# Side-chain changes in a minibinder against a Moabitevirus baseplate wedge subunit

The target is the baseplate wedge subunit from Moabitevirus.

Target sequence: MATNLIDAMNNPGQPEYYSRGFYNIVEDHLQWLQDPINSNMYKVSGMEAHRYYGRFYAYLRDVVGANKPEYYYTILRVNNMTSPMQFDENWHEVLIPKDGKIDTLMEKYLAFKAG

Starting binder sequence: MSEEELEALTVEEVVEIFKKMGVEEEIKKRLGDEEAAEKVMEKAIEILKEEGPEKKPSGPLAKLPEEELEEVVDEIAAHLMHRAMIALSQ

The predicted pose of the binder on its target:
């Protein structure tokens, strides 16, 4: 029971999602990810914020249905959080990058790394 | 002692829960290397110490039933593992 989120992280995606170089690119492109062309806005109900208090990654998994844990830190940063524990009852909406948009940044990083 | 139960967990309490939950063993399973797992765990604890006392989790972690507390700590562990791997990458 206590390891459910850690077990999800056992399917971590490409190792480059855990690299400093990738997250340099993410930080440089946060405004691009935050643009409505590239992210959907999800409203957070008061009940959801209360139930998932301090557990932003569990909210992403259970409510949003985001099933790729390697994306979670990027999604955290898109929402201007530095820790999933910052998610609380004052959080009324979250931005979720559209399918493929985070992968576009990974492709950019992989092309840069190869060059 | 309900008022005392409203205080956020200390760094030391989170570290003890990490040990109880077997976080280092999960890292070892993922990495396949005991020494690498130790380095990731050390880095994760370093990050927790830098951010934990000054950036306490919002809300009353100490009030939660043990089951729900373990879910919160599981989330922190996953986050810190990810950050530690980023920090230790080239």
């Amino acid at each position: 029971m206590a390891t459910n989120l850690i077990d999800a992280m056992n399917n971590p995606g490409q190792p480059e999602y855990y690299s400093r170089g990738f997250y340099n690119i993410v930080e440089d492109h946060l405004q691009w990810l935050q643009d409505p062309i590239n992210s959907n806005m999800y409203k957070v109900s008061g009940m959801e914020a209360h139930r998932y208090y301090g557990r932003f990654y569990a909210y992403l998994r259970d409510v949003v249905g985001a099933n790729k844990p390697e994306y979670y830190y990027t999604i955290l940063r898109v929402n201007n959080m530095t820790s999933p524990m910052q998610f609380d009852e004052n959080w009324h909406e979250v931005l979720i990058p559209k399918d493929g948009k985070i992968d576009t940044l990974m492709e950019k990083y992989l092309a840069f790394k190869a060059g | 002692m309900s008022e005392e139960e409203l205080e956020a967990l200390t760094v030391e309490e989170v570290v003890e829960i990490f040990k109880k939950m077997g976080v280092e063993e999960e890292i070892k399973k993922r990495l396949g290397d005991e020494e690498a797992a130790e380095k990731v765990m050390e880095k994760a604890i370093e990050i927790l110490k830098e951010e934990g006392p000054e950036k306490k989790p919002s809300g009353p972690l100490a009030k939660l039933p043990e089951e729900e507390l373990e879910e919160v700590v599981d989330e922190i562990a996953a986050h810190l593992m990810h950050r530690a791997m980023i920090a230790l990458s080239q």

All structures and outcomes here are computed predictions, and no binding has been measured.

## Asp74 to Pro

Binder Asp74 touches target Ala2 and Thr3 and hydrogen-bonds to the Leu5 backbone. With proline, predicted binding is reduced, and no reliable complex emerges. Proline lacks a backbone NH and probably disturbs the binder's fifth helix, which carries most of the contacts.

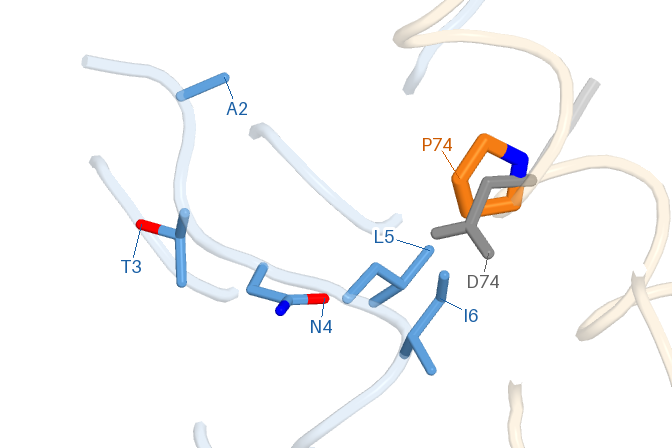
Asp74 to Pro near target Ala2, Thr3 and Leu5, with the old side chain gray, the new one orange and target residues blue. Each close-up shows one of several predicted models, with close polar atoms joined by dashes; the discussion ignores those that don't recur across predictions.

## Pro57 to Ala and Ile86 to Leu

Binder loop residue Pro57 grazes target Met85, while Ile86 lies against target Tyr18, Arg20, Tyr23 and Tyr73. The calculation disfavors this candidate. Its placement is uncertain, and neither change can be singled out.

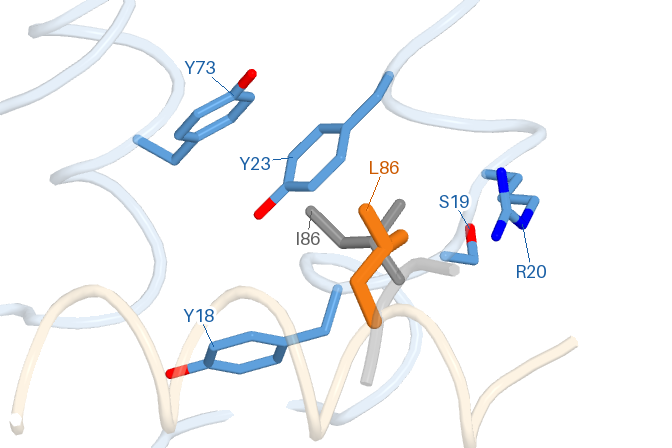
Ile86 to Leu beside target Tyr18, Arg20, Tyr23 and Tyr73.

## His79 to Ile and Arg83 to Tyr

Binder His79 hydrogen-bonds to target Tyr57 and the Thr82 backbone, and both it and Arg83 touch target Tyr73. The pair is predicted to be harmful. No dependable structure results, though isoleucine's inability to make those bonds may contribute.

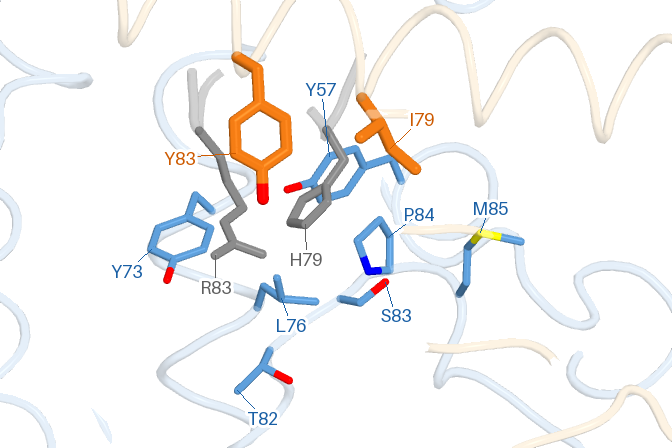
His79 to Ile and Arg83 to Tyr near target Tyr57, Tyr73 and Thr82.

## Val23 to Glu

Val23, in the binder's third helix, has no consistent target contact at this stage. Glutamate is disfavored by the calculation and leaves the docking uncertain. A charge may be costly where a small hydrophobic group sat.

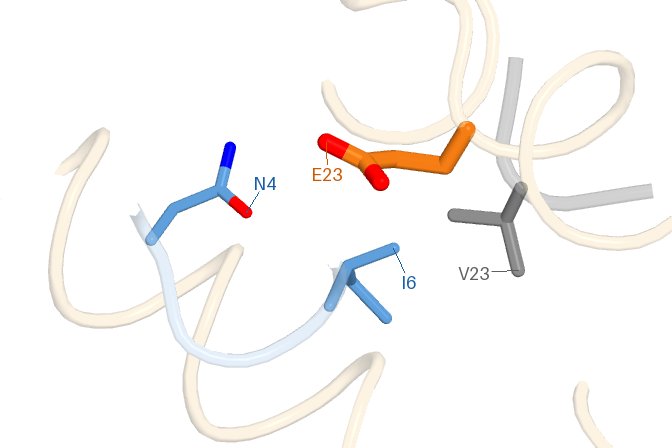
Val23 to Glu near target Asn4 and Ile6.

## Glu75 to Ser and His82 to Glu

Binder Glu75 hydrogen-bonds to the target backbone at Phe56, Tyr57 and Ala58, and binder His82 to target Tyr23 and the Tyr17 backbone. Predicted binding is reduced, with no clear arrangement of the chains. Serine may be too short, or glutamate may be repelled by target Glu70.

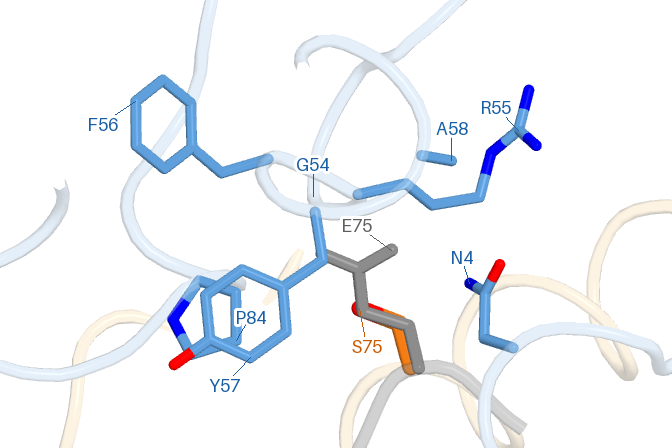
Glu75 to Ser beside target Phe56, Tyr57 and Ala58.

## Glu71 to Lys and Ala87 to Leu

Binder Glu71 forms a salt bridge with target Arg55, and the backbone of Ala87 bonds to target Arg20. Together the changes are predicted to be harmful. The complex is poorly defined, but repulsion between lysine and arginine is a plausible cause.

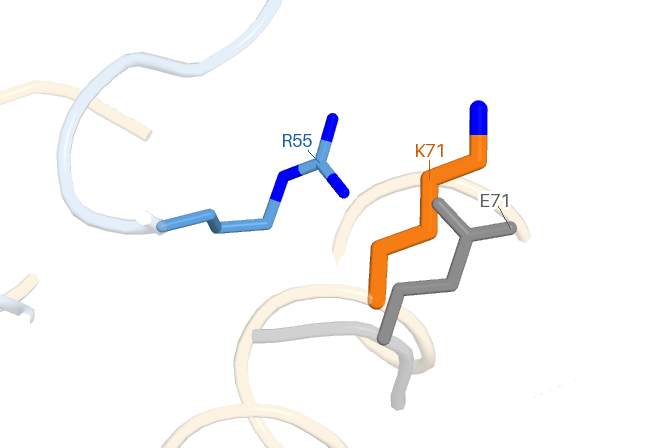
Glu71 to Lys beside target Arg55.

## Glu75 to Asp and Ala78 to Leu

Binder Glu75 bonds to the target backbone from Phe56 to Ala58, while Ala78 touches only target Leu5. Predicted binding is improved, and this candidate replaces the start as the parent sequence, on which changes are made.

Asp75 keeps those bonds and adds one to target Asn4. Leu78 reaches target Asn4, Leu5, Tyr57 and Tyr72, probably filling space that alanine left empty. Either change could account for the gain.

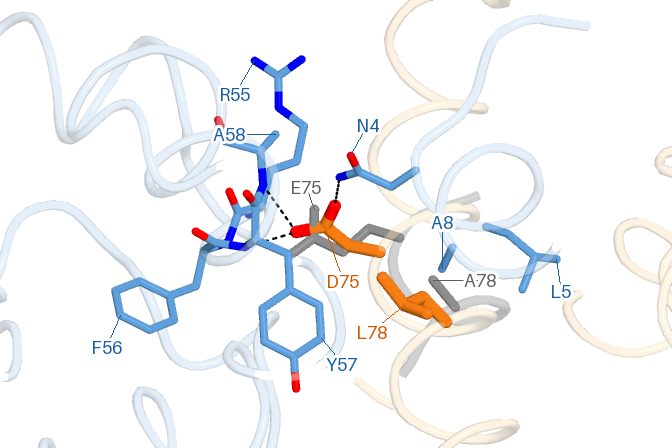
Glu75 to Asp and Ala78 to Leu among target Asn4, Leu5, Phe56 and Tyr57.

## Val72 to Ile and Arg83 to Asn

Binder Val72 rests on target Arg55, and binder Arg83 on target Tyr73. The calculation disfavors the pair and offers no trustworthy structure to explain why.

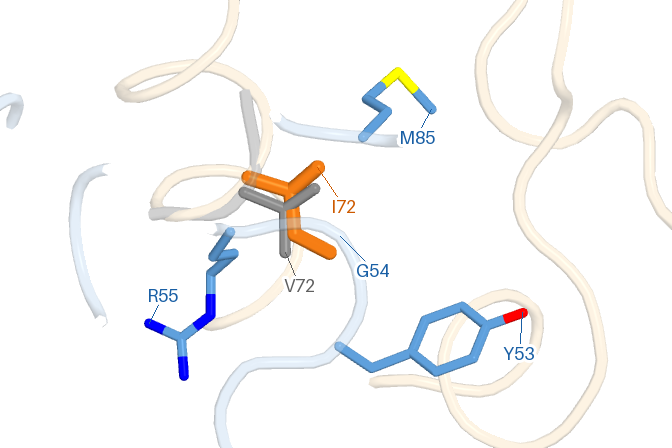
Val72 to Ile near target Arg55 and Met85.

## Met81 to Val

Binder Met81, in the fifth helix, lies against target Leu5. With valine, predicted binding is greatly improved, and the change joins the parent sequence.

Val81 only brushes target Leu5 and Met9, but binder Glu26 now reaches target Leu5, and binder Met85 reaches target Met9. Removing bulk may let neighboring residues settle against the target.

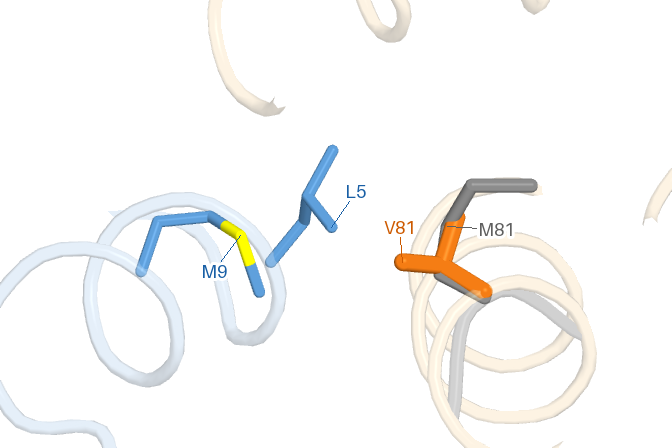
Met81 to Val beside target Leu5 and Met9.

## Lys55 to Val and Met85 to Phe

Binder loop residue Lys55 skims target Met85, while the binder's own Met85 contacts target Met9 and Tyr18. The pair is predicted to be helpful, and both changes are carried forward.

Phe85 rests on target Tyr18, plausibly a good aromatic pairing. Val55 makes only light contact, but its neighbor Glu54 gains hydrogen bonds to target Thr82 and Ser83, while binder Asp75 loses its bond to target Asn4. Both sites may contribute.

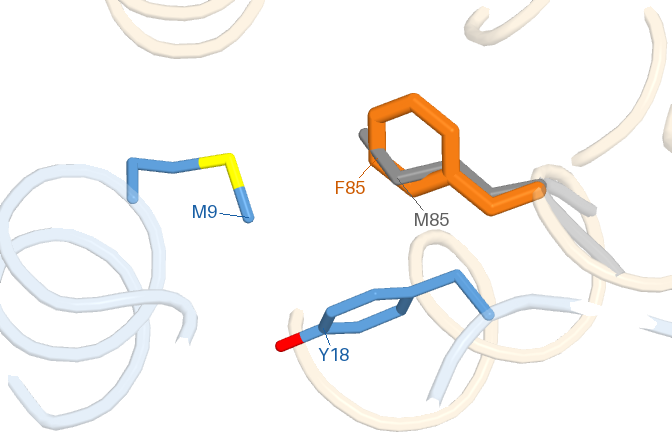
Binder Met85 to Phe beside target Met9 and Tyr18.

## Val55 to Lys and Pro57 to Ala

Both binder loop residues lightly touch target Met85, and Val55 also grazes target Ser83. Predicted binding is sharply reduced. Neither replacement holds a contact, and binder Glu54 loses its bonds to target Thr82 and Ser83. One or both of the old residues may help position the loop.

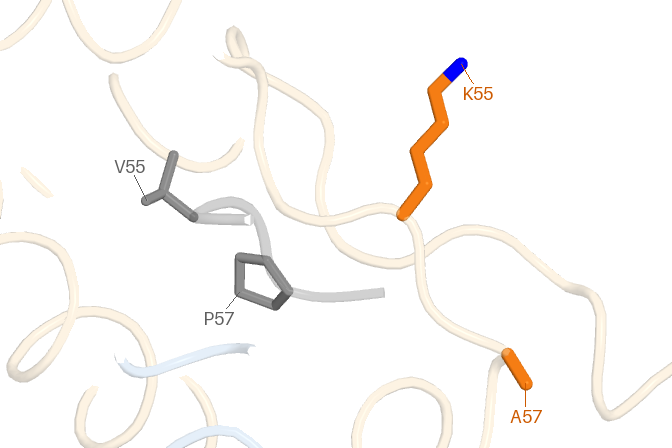
Val55 to Lys and Pro57 to Ala, with the old binder overlaid on the new pose and no target residue near enough to draw.

## His79 to Tyr

Binder His79 sits among target Tyr57, Tyr73 and Pro84. Tyrosine leaves predicted binding essentially unchanged and is not adopted. It keeps the bond to the target Thr82 backbone and reaches Leu76 and Ser83, but loses the bond to Tyr57. Broader packing may offset that loss.

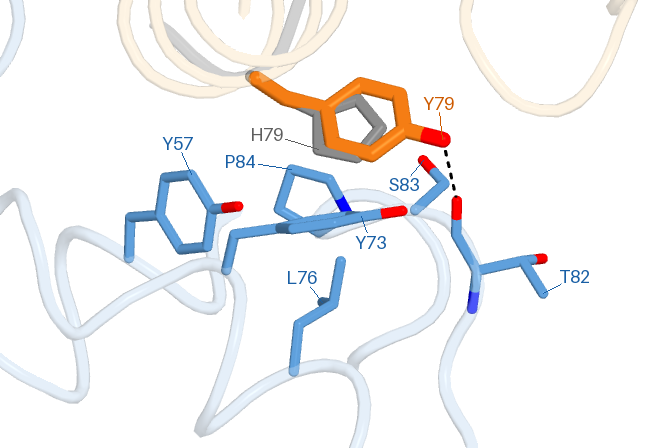
His79 to Tyr among target Tyr57, Tyr73, Leu76 and Pro84.

## His82 to Arg

Binder His82 touches target Tyr18 and Glu70 and bonds to Tyr23 and the Tyr17 backbone. Arginine is predicted to be harmful. It keeps the backbone bond and reaches target Tyr73, but loses Tyr23 and Glu70. Its long, charged side chain may fit this aromatic site poorly.

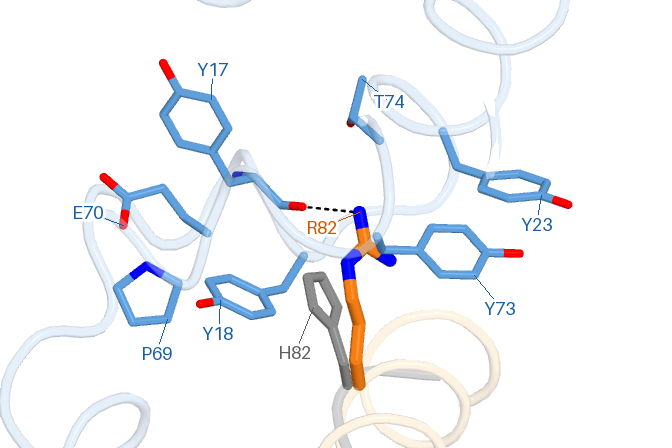
His82 to Arg among target Tyr17, Tyr18, Tyr23 and Tyr73.

## Glu54 to Phe and Ile86 to Leu

Binder Glu54 hydrogen-bonds to target Thr82, Ser83 and Gln86, while Ile86 meets target Arg20 and the nearby tyrosines. This candidate is strongly disfavored by the calculation.

Phe54 trades those bonds for contact with target Met85. Leu86 exchanges target Arg20 for Ser19, and binder His82 loses its bond to target Tyr17. The lost loop bonds are a likely cost, though leucine may add to it.

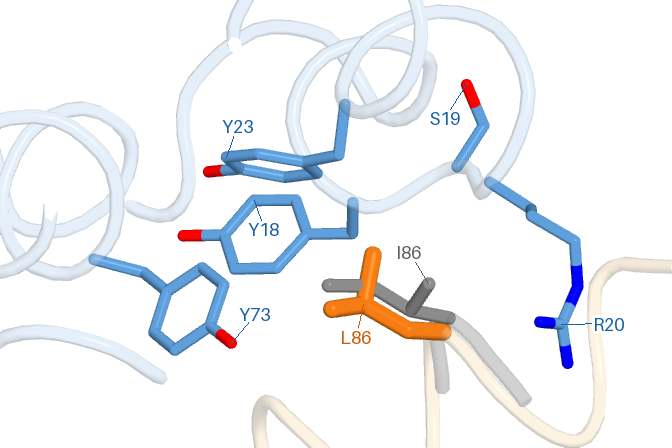
Ile86 to Leu near target Tyr18, Ser19, Arg20 and Tyr23.

## Leu78 to Ala and His82 to Leu

Binder Leu78 contacts target Asn4, Leu5, Tyr57 and Tyr72, and His82 bonds to target Tyr17 and Tyr23. Predicted binding is greatly reduced. Ala78 makes only glancing contacts, and Leu82 retains just target Tyr18. Empty space at position 78 probably matters, although the effects are not separated.

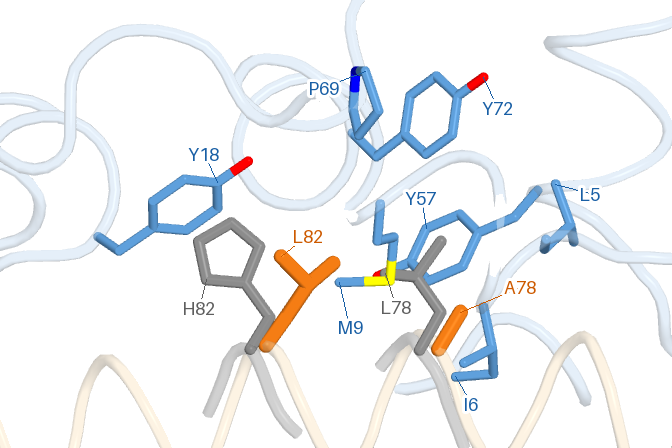
Leu78 to Ala and His82 to Leu near target Leu5, Tyr18, Tyr57 and Tyr72.

## Val23 to Asn and Ile76 to Val

In the parent sequence, Val23 now touches target Leu5, and Ile76 brushes target Met85. The pair is predicted to be very harmful. Both replacements keep those partners, so contacts alone explain little. A polar amide may be unsuitable against leucine.

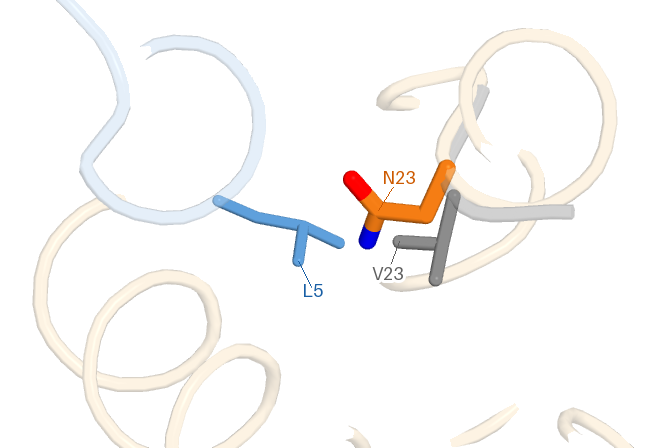
Val23 to Asn beside target Leu5.

## Phe85 to Val

Binder Phe85 lies against target Tyr18. The calculation strongly disfavors valine here. It still touches Tyr18, but binder Arg30 loses that tyrosine and binder Glu26 loses target Met9. The small side chain probably cannot cover the surface that the ring did.

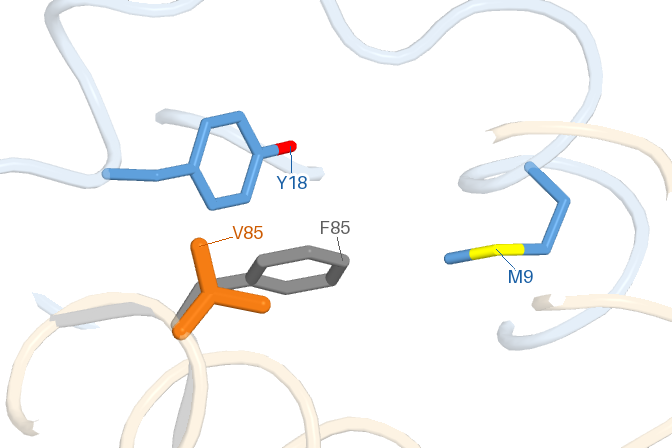
Phe85 to Val beside target Met9 and Tyr18.

## Asp74 to Leu and His82 to Ile

Binder Asp74 hydrogen-bonds to target Thr3, Asn4 and Leu5, and His82 to target Tyr17 and Tyr23. Predicted binding is about unchanged, and the parent sequence stays.

Those bonds disappear, leaving Leu74 against target Ala2 and Ile82 against target Tyr18. New contacts from binder Pro57, Pro60 and Leu61 may compensate. A hydrogen bond seen in a model is not necessarily an essential one.

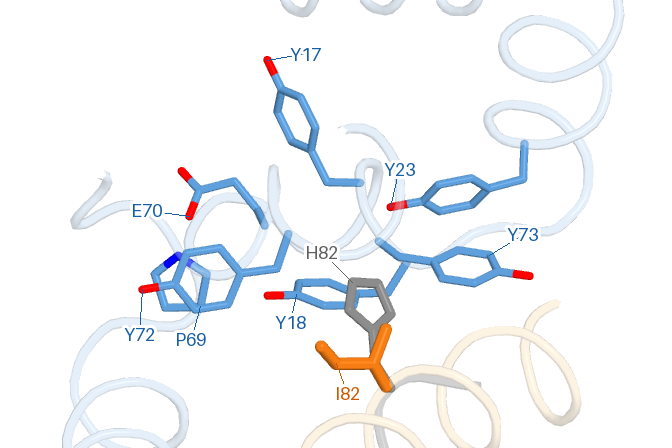
His82 to Ile among target Tyr17, Tyr18, Tyr23 and Glu70.

## Phe85 to Val and Ile86 to Trp

Both binder residues touch target Tyr18, and Ile86 also meets target Arg20, Tyr23 and Tyr73. Predicted binding is much reduced. Val85 keeps Tyr18, while Trp86 exchanges it for target Ser19. Valine alone already carries a large predicted penalty, so tryptophan's effect is unclear.

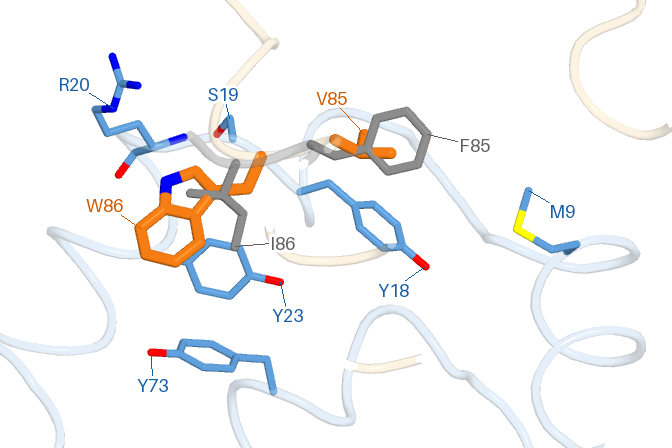
Phe85 to Val and Ile86 to Trp near target Tyr18, Arg20, Tyr23 and Tyr73.

## The highest-ranked design

The best candidate combines Lys55 to Val, Glu75 to Asp, Ala78 to Leu, Met81 to Val and Met85 to Phe. Its predicted binding is greatly improved over the start, and its interface is modelled with confidence.

Final sequence: MSEEELEALTVEEVVEIFKKMGVEEEIKKRLGDEEAAEKVMEKAIEILKEEGPEVKPSGPLAKLPEEELEEVVDDIALHLVHRAFIALSQ

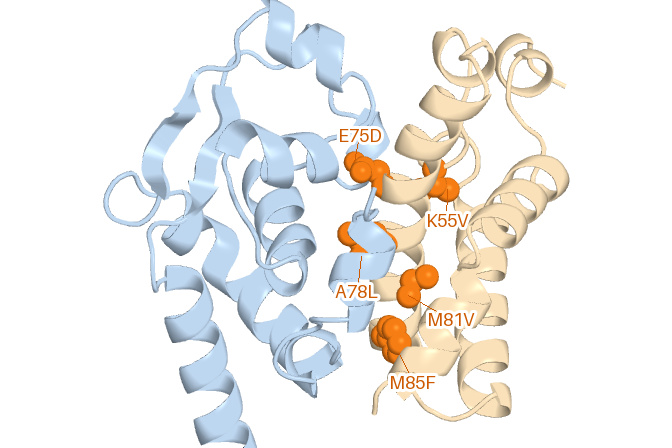
The final complex, with the target pale blue, the binder pale orange and side chains that differ from the start as orange spheres.

## What this target wants from a binder

The predictions favor a helix laid across the target's tyrosine-rich surface, with side-chain size matched to each site. Binder position 81 does much better with valine than methionine, whereas position 85 does much better with phenylalanine than valine against target Tyr18. Single changes support both preferences. Asp75 and Leu78 are favored together, the acid meeting the backbone at the start of a target helix and the leucine fitting among target Leu5, Tyr57 and Tyr72.

Binder position 79 accepts histidine or tyrosine, both rings that can hydrogen-bond. Position 82 suits histidine and tolerates isoleucine alongside Leu74. Away from this helix, the calculation favors hydrophobic Val23 and a binder loop with Val55, Pro57 and hydrogen-bonding Glu54. The evidence for that loop, and for keeping Glu71, Arg83 and Ile86, comes only from paired changes.

In the binder, the predictions argue against proline at 74, arginine at 82, glutamate and perhaps other polar residues at 23, and small side chains at 85 and probably 78.